Target sequence: MTQFNTYDLKEIIEKKGSVLAFDLGIKKIGVAVGNNVLKTSRNLITFYSKNKNQRIEKIKQLVNEWQPVYLVLGLPLNQDLSANDTTKFCINTAKDIEKNINLPIFFVNENYSSTSAEEFIKDLGNKKQKNNNALVDQVAANIILQSHFNEVEKQMRSLDA

Starting binder sequence: QKYSISLEDFFIIQQALLKYDLSDKEIDEIFGSFGKLAKEYSNPEERAEALKKVIEEIIERNQ

Predicted complex (target, then binder):
Amino acid sequence: MTQFNTYDLKEIIEKKGSVLAFDLGIKKIGVAVGNNVLKTSRNLITFYSKNKNQRIEKIKQLVNEWQPVYLVLGLPLNQDLSANDTTKFCINTAKDIEKNINLPIFFVNENYSSTSAEEFIKDLGNKKQKNNNALVDQVAANIILQSHFNEVEKQMRSLDA
Amino acid sequence: QKYSISLEDFFIIQQALLKYDLSDKEIDEIFGSFGKLAKEYSNPEERAEALKKVIEEIIERNQ
């Protein structure tokens, strides 16, 4: 008989502390940081990596610095919710993180995070900033984290009934 | 096309993805089934229960 985790979802999402969120790419990763008590988030950094070992080491450095209580990863899906090659890359990256970093991981649907980041940057009135890949990645990670916090608030309201 | 994935839905899927060594075919099957369930079930609790059963069957079939 298959068993799904013994941990209460509520226990994890109620942890007090920082949260790190990642917009995963093969060579570039956008990062946002949030406050799990206040449910606020901000851009943090974009980093570059040549291979998965370097990627994991940089994520470990960020975890050491910020001491997050859990991690959030964007998971891009097709519009019909089916998986694609990018989805599988993100899943494999999450497995690598889990092997090296003992923290809970949540996925967030990323279908529109890059599009939303581009619209946000466009609303700042500068197409040049849209072409700044580092800013786009950071904003996408922030949108991912804020989307996660919105879902946490929905879940908490349901549980408090 | 515009269905949001709930926190609980993803929590169920991610546990399967992270706990088991799933093939690409099994991953495709899980997300394909989830896409169908998201269209068929508007009640999140019923959808989550159906999703658990589908994922358990996929995992057990390939042990």
């Amino acid at each position: 008989m298959t068993q799904f985790n013994t941990y209460d979802l509520k226990e994890i999402i109620e942890k007090k502390g920082s949260v790190l969120a990642f917009d995963l790419g093969i060579k570039k990763i956008g990062v946002a940081v949030g406050n799990n008590v206040l449910k606020t988030s901000r851009n943090l950094i974009t980093f570059y990596s040549k291979n998965k070992n370097q990627r994991i080491e940089k994520i470990k450095q960020l975890v050491n610095e910020w001491q997050p209580v859990y991690l959030v990863l964007g998971l891009p899906l097709n519009q019909d919710l089916s998986a694609n090659d990018t989805t599988k890359f993100c899943i494999n990256t999450a497995k690598d993180i889990e092997k090296n970093i003992n923290l809970p991981i949540f996925f967030v649907n990323e279908n529109y995070s890059s599009t939303s980041a581009e619209e946000f940057i466009k609303d700042l009135g500068n197409k040049k900033q849209k072409n700044n890949n580092a800013l786009v990645d950071q904003v996408a990670a922030n949108i991912i984290l804020q989307s996660h916090f919105n879902e946490v608030e929905k879940q908490m309201r349901s549980l408090d009934a | 096309q515009k269905y949001s994935i709930s926190l609980e839905d993803f929590f169920i899927i991610q546990q399967a993805l992270l706990k088991y060594d799933l093939s690409d075919k099994e991953i495709d099957e899980i997300f394909g089934s989830f896409g169908k369930l998201a269209k068929e079930y508007s009640n999140p609790e019923e959808r989550a229960e159906a999703l658990k059963k589908v994922i358990e069957e996929i995992i057990e079939r390939n042990q």

The target is a putative pre-16S rRNA nuclease from Betaproteobacteria, possibly just one domain of it. The site combines its N-terminal stretch around F4 and L9, a strand carrying I105 to N109, a loop around L81, and a helix bearing K88, I91 and K95. The binder, a 63-residue minibinder, lays helices 1 and 2 across this surface, while helix 3 reaches the target's N-terminus.

All structures and binding outcomes here come from computation, not from measurement. Each trial makes replacements in the binder and is compared with the baseline, the best design so far.

Q: Binder L18 (helix 1) touches target A94 and K95. In helix 2, I27 touches target K88 and I91, and F31 rests against L75, L77, S82 and A83. What follows from L to I at position 18, I to L at 27 and F to L at 31?

A: The trial is predicted to impair binding. I18 shifts toward target E98 and I105, and L27 keeps the same partners, but L31 retains only A83. Leucine probably cannot fill the space the ring occupied.

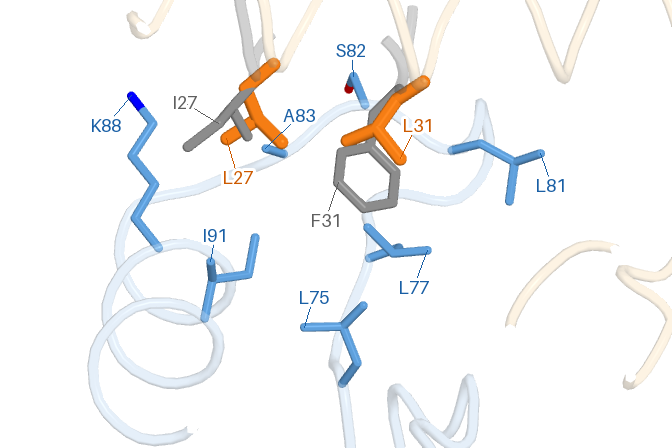
F to L at 31 and I to L at 27 near target L75, L77 and I91, with old side chains gray, new ones orange and target residues blue. The close-ups each come from a single predicted structure, whose polar contacts are dashed; only those that persist from model to model count as bonds in the text.

Q: Binder Q14, in helix 1, lies against target F106 and F107 and hydrogen-bonds to the backbone of I105 and F107. How does Q to E at position 14 fare, with L to Y at 18?

A: Predicted binding is essentially unchanged, so the baseline stays. E14 loses the bond to target I105, while Y18 adds E98 and I105 as partners. The changes may offset each other, or both may matter little.

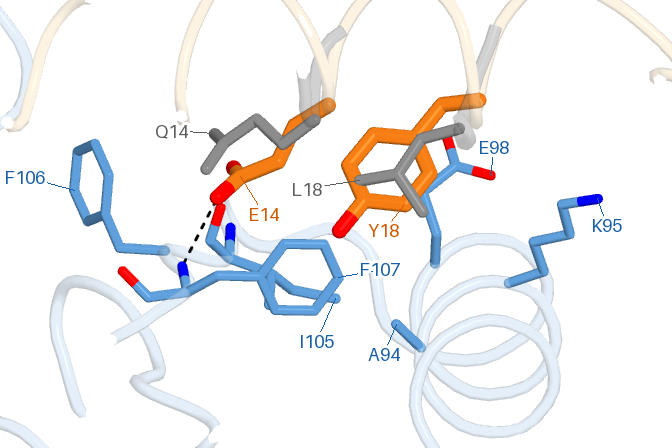
L to Y at 18 and Q to E at 14, beside target K95, E98 and F107.

Q: Binder Q15 (helix 1) touches target F4 and N5 and hydrogen-bonds to the N5 backbone; I59 (helix 3) grazes T2. What about Q to M at position 15 and I to R at 59?

A: Together they are predicted to impair binding. M15 keeps only target F4, and R59 finds no lasting partner. Methionine cannot reproduce the amide's hydrogen bond, a plausible cost even though binder K52 gains one to the F4 backbone.

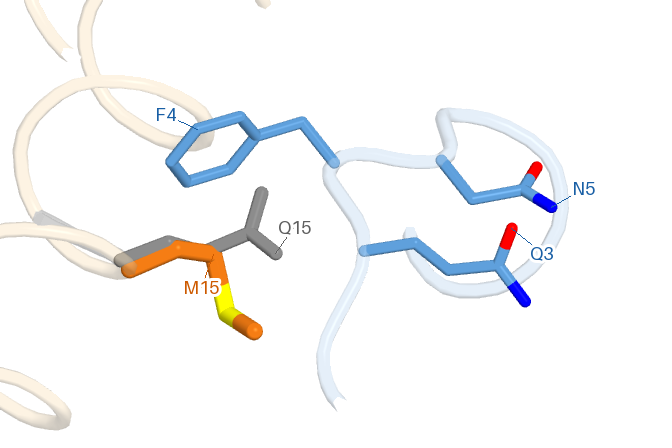
Q to M at 15, beside target F4 and N5.

Q: Suppose Q to E at position 14, on the target strand, comes with F to A at 31, against target L75 and L77?

A: This is predicted to impair binding severely, and the binder can no longer be placed reliably. Since E14 is tolerated alongside Y18, suspicion falls on the missing ring, which would leave a hydrophobic hollow empty.

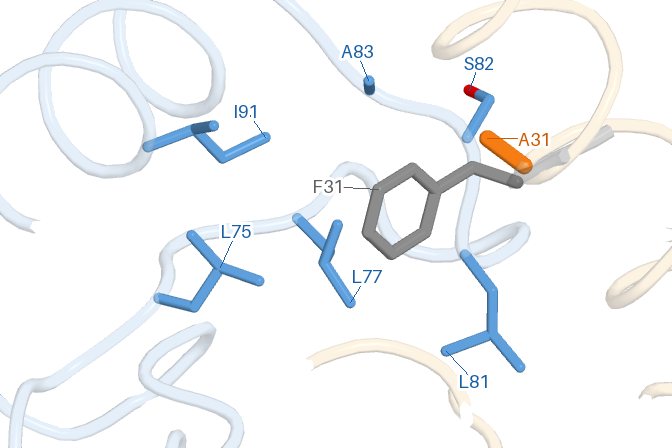
F to A at 31, overlaid on the earlier design's pose near target L75 and L77.

Q: Binder L17 (helix 1) sits against target I91 and F107, and Y20, in the following loop, touches T2. What comes of L to W at position 17 and Y to N at 20?

A: The pair is predicted to impair binding. W17 also reaches target K95, but N20 disengages, and binder Q14 and Q15 lose their bonds to the F107 and N5 backbones. The bulky indole may push helix 1 out of position.

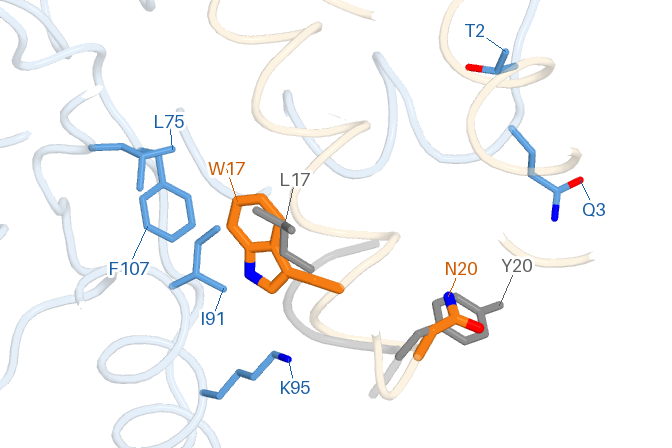
L to W at 17 and Y to N at 20, near target T2, I91 and F107.

Q: Binder F11, in helix 1, nestles among target N5, L9, I12 and F106. What happens with F to W at position 11 and F to P at 31, facing the target's L75 to A83 stretch?

A: The trial is predicted to impair binding. W11 keeps its hydrophobic partners, but P31 holds only target L77. Proline removes the ring and tends to distort helices, making it the likelier culprit.

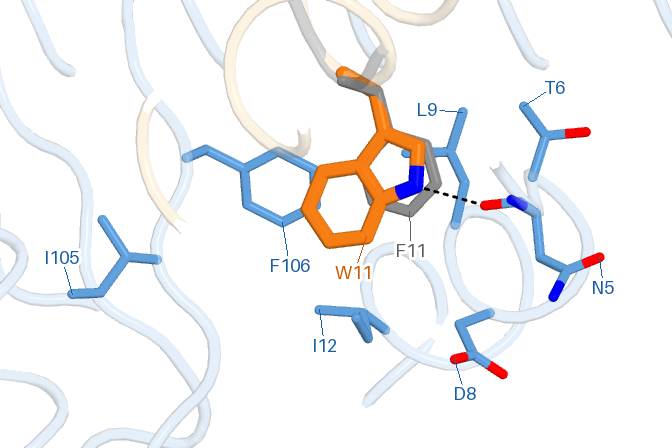
F to W at 11, among target L9, I12 and F106.

Q: Binder L18 and I27 both face the target helix, at A94 and K95 and at K88 and I91 respectively. What of L to F at position 18 and I to L at 27?

A: Predicted binding holds about level, and neither is kept. F18 adds target E98 and I105, while L27 lets go of K88. Position 18 apparently has room for a ring without profiting from it.

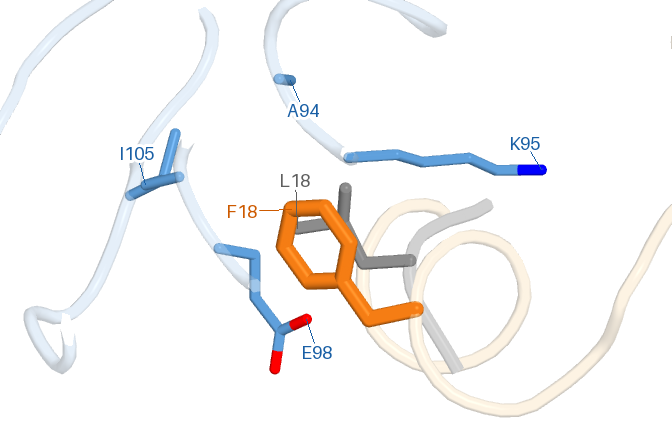
L to F at 18, near target A94, K95, E98 and I105.

Q: Binder D21, in a loop, only brushes target K95. How does D to W at position 21 do, with I to F at 27, against target K88 and I91?

A: These replacements are predicted to impair binding greatly. Both keep their old partners, so the contacts do not explain the drop. Crowding at 27 or losing a negative charge near lysine could contribute.

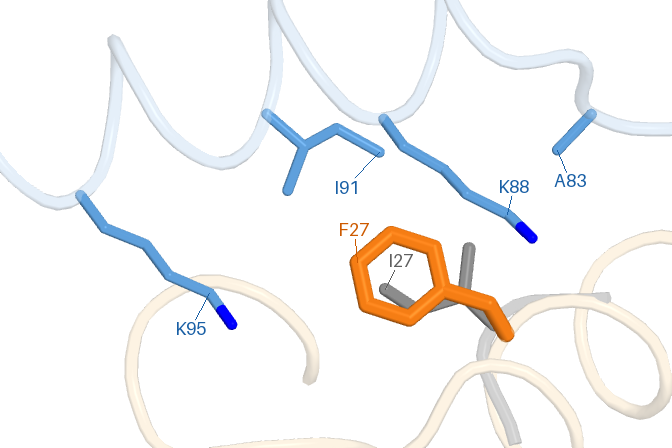
I to F at 27, beside target K88 and I91.

Q: Binder F11 sits by target L9 and F106, and A38 (helix 2) just reaches L81. What follows from F to Y at position 11 and A to I at 38?

A: The pair is predicted to improve binding and becomes the baseline. Y11 keeps target L9 and F106, trades N5 and I12 for T6 and D8, and hydrogen-bonds to D8. I38 settles against L81. A satisfied hydroxyl and better hydrophobic cover could both help.

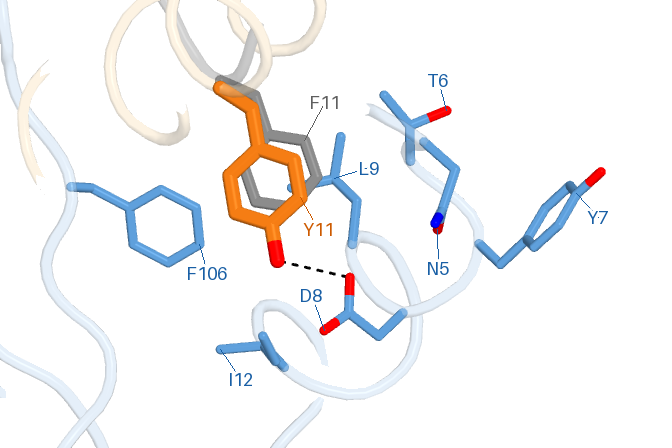
F to Y at 11, among target T6, D8, L9 and F106.

Q: Binder L17 still meets target I91 and F107, while K19 (helix 1) has no regular partner. What about L to Y at position 17 and K to A at 19?

A: They are predicted to impair binding sharply. Y17 adds target K95 and A19 stays unengaged, while binder Q14, Q15 and L18 each lose contacts. As with tryptophan, a ring at 17 seems to unseat its neighbours.

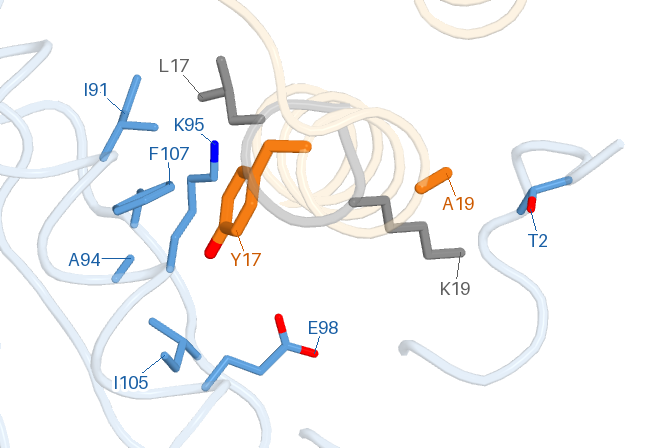
L to Y at 17 and K to A at 19, near target I91, K95 and F107.

Q: Binder Y11 bonds to target D8, neighbouring I12 touches T6, and E56 (helix 3) lies against T2 and F4. What results from Y to H at position 11, I to L at 12 and E to L at 56?

A: The combination is predicted to impair binding. H11 retains only target L9, and both leucines merely skim F4. Histidine is probably too short to span D8 and F106, though all three positions lose contact.

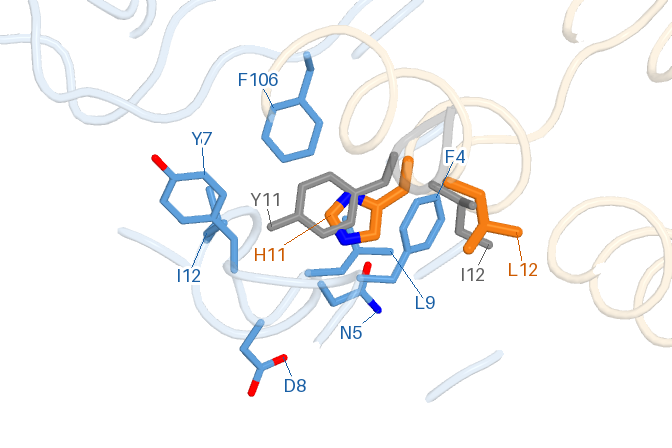
Y to H at 11 and I to L at 12, near target F4, D8, L9 and F106.

Q: With binder Y11 spanning target D8 and F106, and I27 against the target helix, how do Y to N at position 11 and I to F at 27 fare?

A: This trial is predicted to impair binding heavily. N11 bonds to the target Y7 backbone but leaves D8 and F106, and F27 adds A83. Binder L7 loses target L9, I13 and F106, suggesting that new polar contacts cannot repay a disrupted hydrophobic cluster.

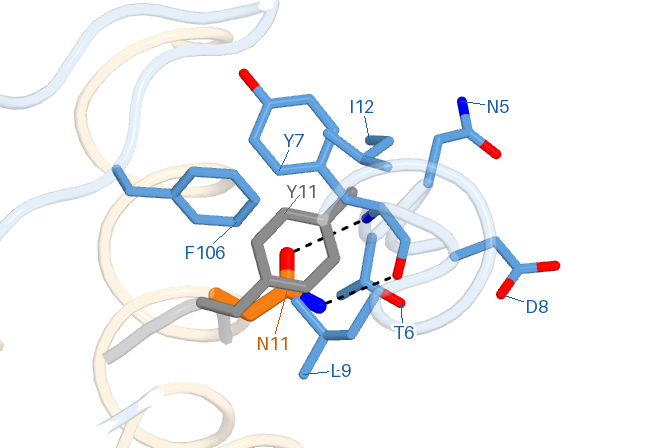
Y to N at 11, near target Y7, D8, L9 and F106.

Q: Binder F10 (helix 1) covers target L75 and F107 to N109, L18 touches A94 and K95, and I59 meets F4. What comes of F to Y at position 10, L to N at 18 and I to K at 59?

A: The set is predicted to impair binding markedly. Y10 gains a bond to the target N109 backbone, but N18 touches only E98, K59 leaves F4, and binder Q14 loses its backbone bonds. Giving up hydrophobic contact at 18 and 59 may outweigh the gain.

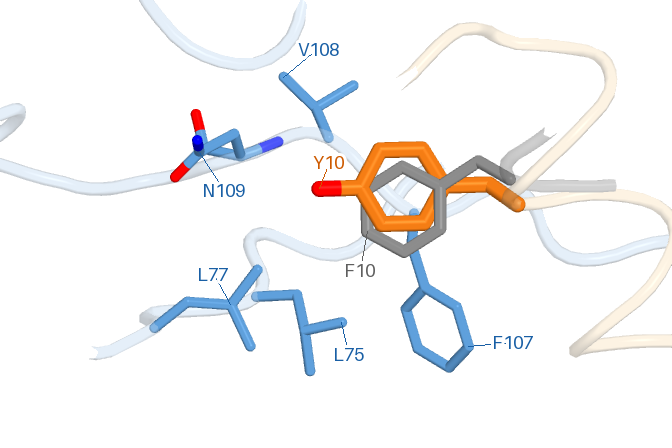
F to Y at 10, against target L75, F107 and N109.

Q: Binder S4, in a loop, grazes target E151 and K154; Q15 bonds to the N5 backbone; F31 reaches L75. What about S to G at position 4, Q to W at 15 and F to M at 31?

A: These are predicted to impair binding substantially. G4 disengages, W15 touches target T2 and F4 without the hydrogen bond, and M31 misses L75. Binder Y11 also loses target D8. Several losses probably add up.

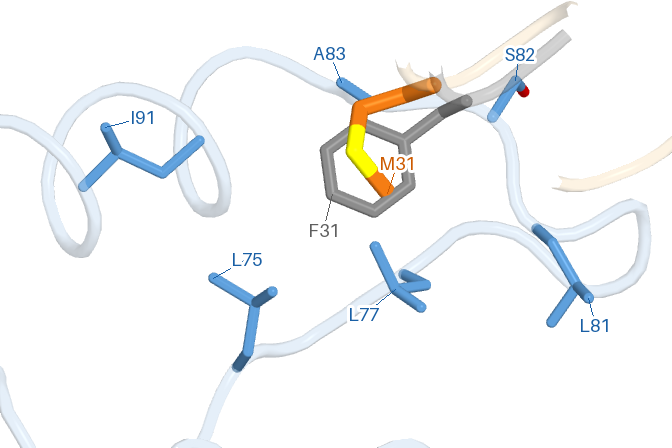
F to M at 31, near target L75, L77, S82 and A83.

Q: Binder I5, in a loop, touches target L81 and N109, I12 touches T6, and L17 meets I91 and F107. What follows from I to P at position 5, I to V at 12 and L to V at 17?

A: Predicted binding hardly moves, and the baseline stands. P5 keeps target L81, V12 lightly brushes F4 and T6, and V17 keeps both partners. Position 17 seems to accept shrinking more readily than enlargement.

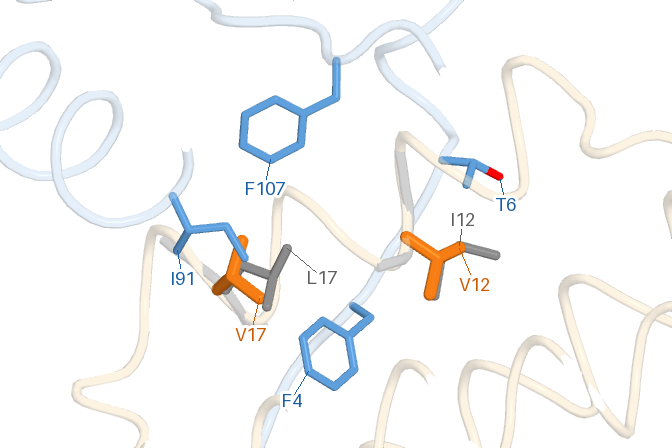
L to V at 17 and I to V at 12, near target F4, T6, I91 and F107.

Q: Binder F10 covers the target strand, Q14 bonds to its backbone, and E56 touches target T2 and F4. How do F to A at position 10, Q to K at 14 and E to R at 56 fare?

A: The trial is predicted to improve binding, and all three join the baseline. A10 only grazes target F107, and K14 lies against it without the backbone bonds. R56 bonds to the T2 backbone, and binder E60 gains a bond to T2. A firmer hold on the N-terminus may outweigh the lost strand contacts, though no replacement is tested alone.

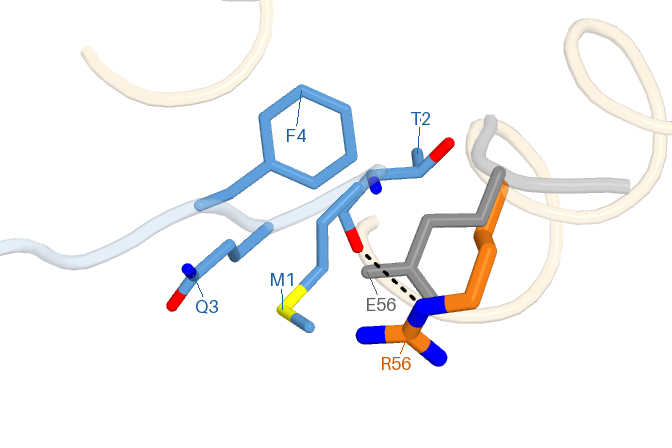
E to R at 56, beside target T2 and F4.

Q: Binder K2, in a loop, is unengaged, I12 now touches target F4 and T6, and F34 (helix 2) rests on L81. What of K to N at position 2, I to V at 12 and F to L at 34?

A: They are predicted to impair binding strongly. N2 brushes target Y112, V12 keeps only F4, and L34 stays on L81. Binder L7 loses target E151. These modest shifts do not clearly explain so large a drop.

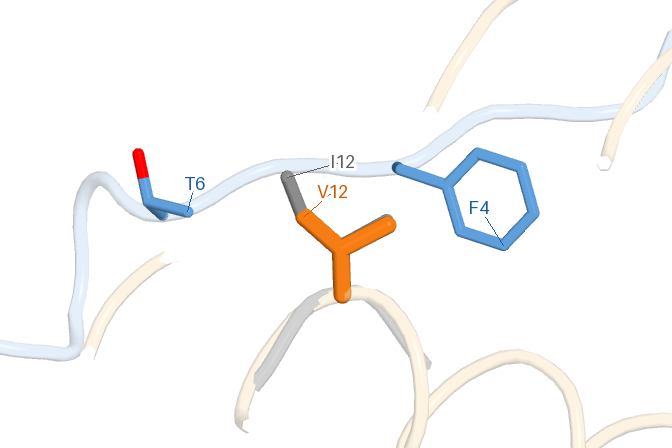
I to V at 12, near target F4 and T6.

Q: Binder Y11 bonds to target D8, and K14 lies along F107. What happens with Y to F at position 11 and K to Y at 14?

A: The pair is predicted to impair binding considerably. F11 keeps hydrophobic contacts but loses target D8, while Y14 touches I105 and F107 and bonds to the I105 backbone. The missing hydroxyl at 11 is a plausible cause, although the ring at 14 may share the blame.

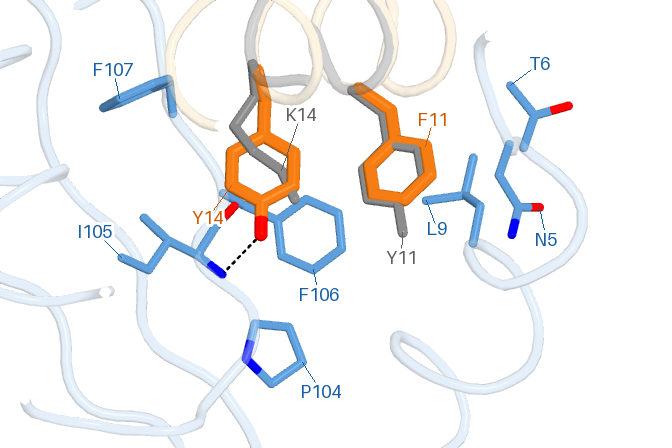
Y to F at 11 and K to Y at 14, near target L9, I105, F106 and F107.

The best design overall carries F to A at position 10, F to Y at 11, Q to K at 14, A to I at 38 and E to R at 56. Its modelled interface is confident, and it is predicted to bind far better than the starting design.

Final binder sequence: QKYSISLEDAYIIKQALLKYDLSDKEIDEIFGSFGKLIKEYSNPEERAEALKKVIREIIERNQ

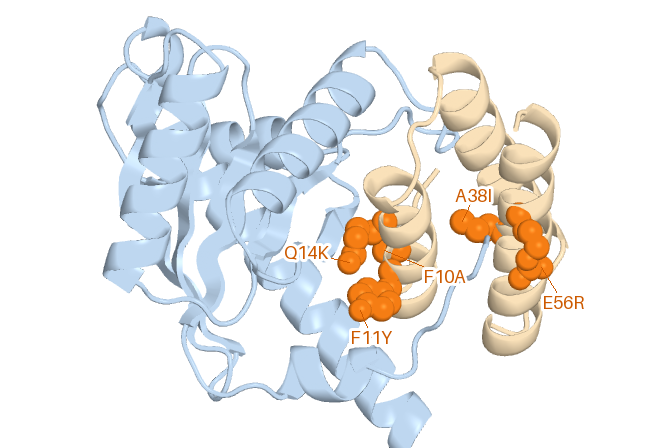
The final complex, with the target pale blue, the binder pale orange and side chains that differ from the start as orange spheres.

Because replacements come in groups, lessons about single positions remain inferences. The predictions favor a hydrophobic core of binder contacts: leucine at 7 against target L9, I13 and F106, phenylalanine at 31 against L75 and L77, and phenylalanine at 34 and isoleucine at 38 over L81. Along the target helix they favor modest aliphatic side chains at 17 and 27, and leucine or a ring at 18, with binder D28 still forming a salt bridge to target K88.

They also favor polar groups placed toward the target's N-terminal stretch: tyrosine at 11, which reaches D8 while covering L9 and F106, glutamine at 15 for the N5 backbone, and arginine at 56 with glutamate at 60 for T2. The ring at 10 and the backbone bonds from 14 appear dispensable, at least alongside R56. The predictions disfavor rings at 17 or 27, smaller side chains at 31, asparagine at 18, and giving up Y11 or Q15.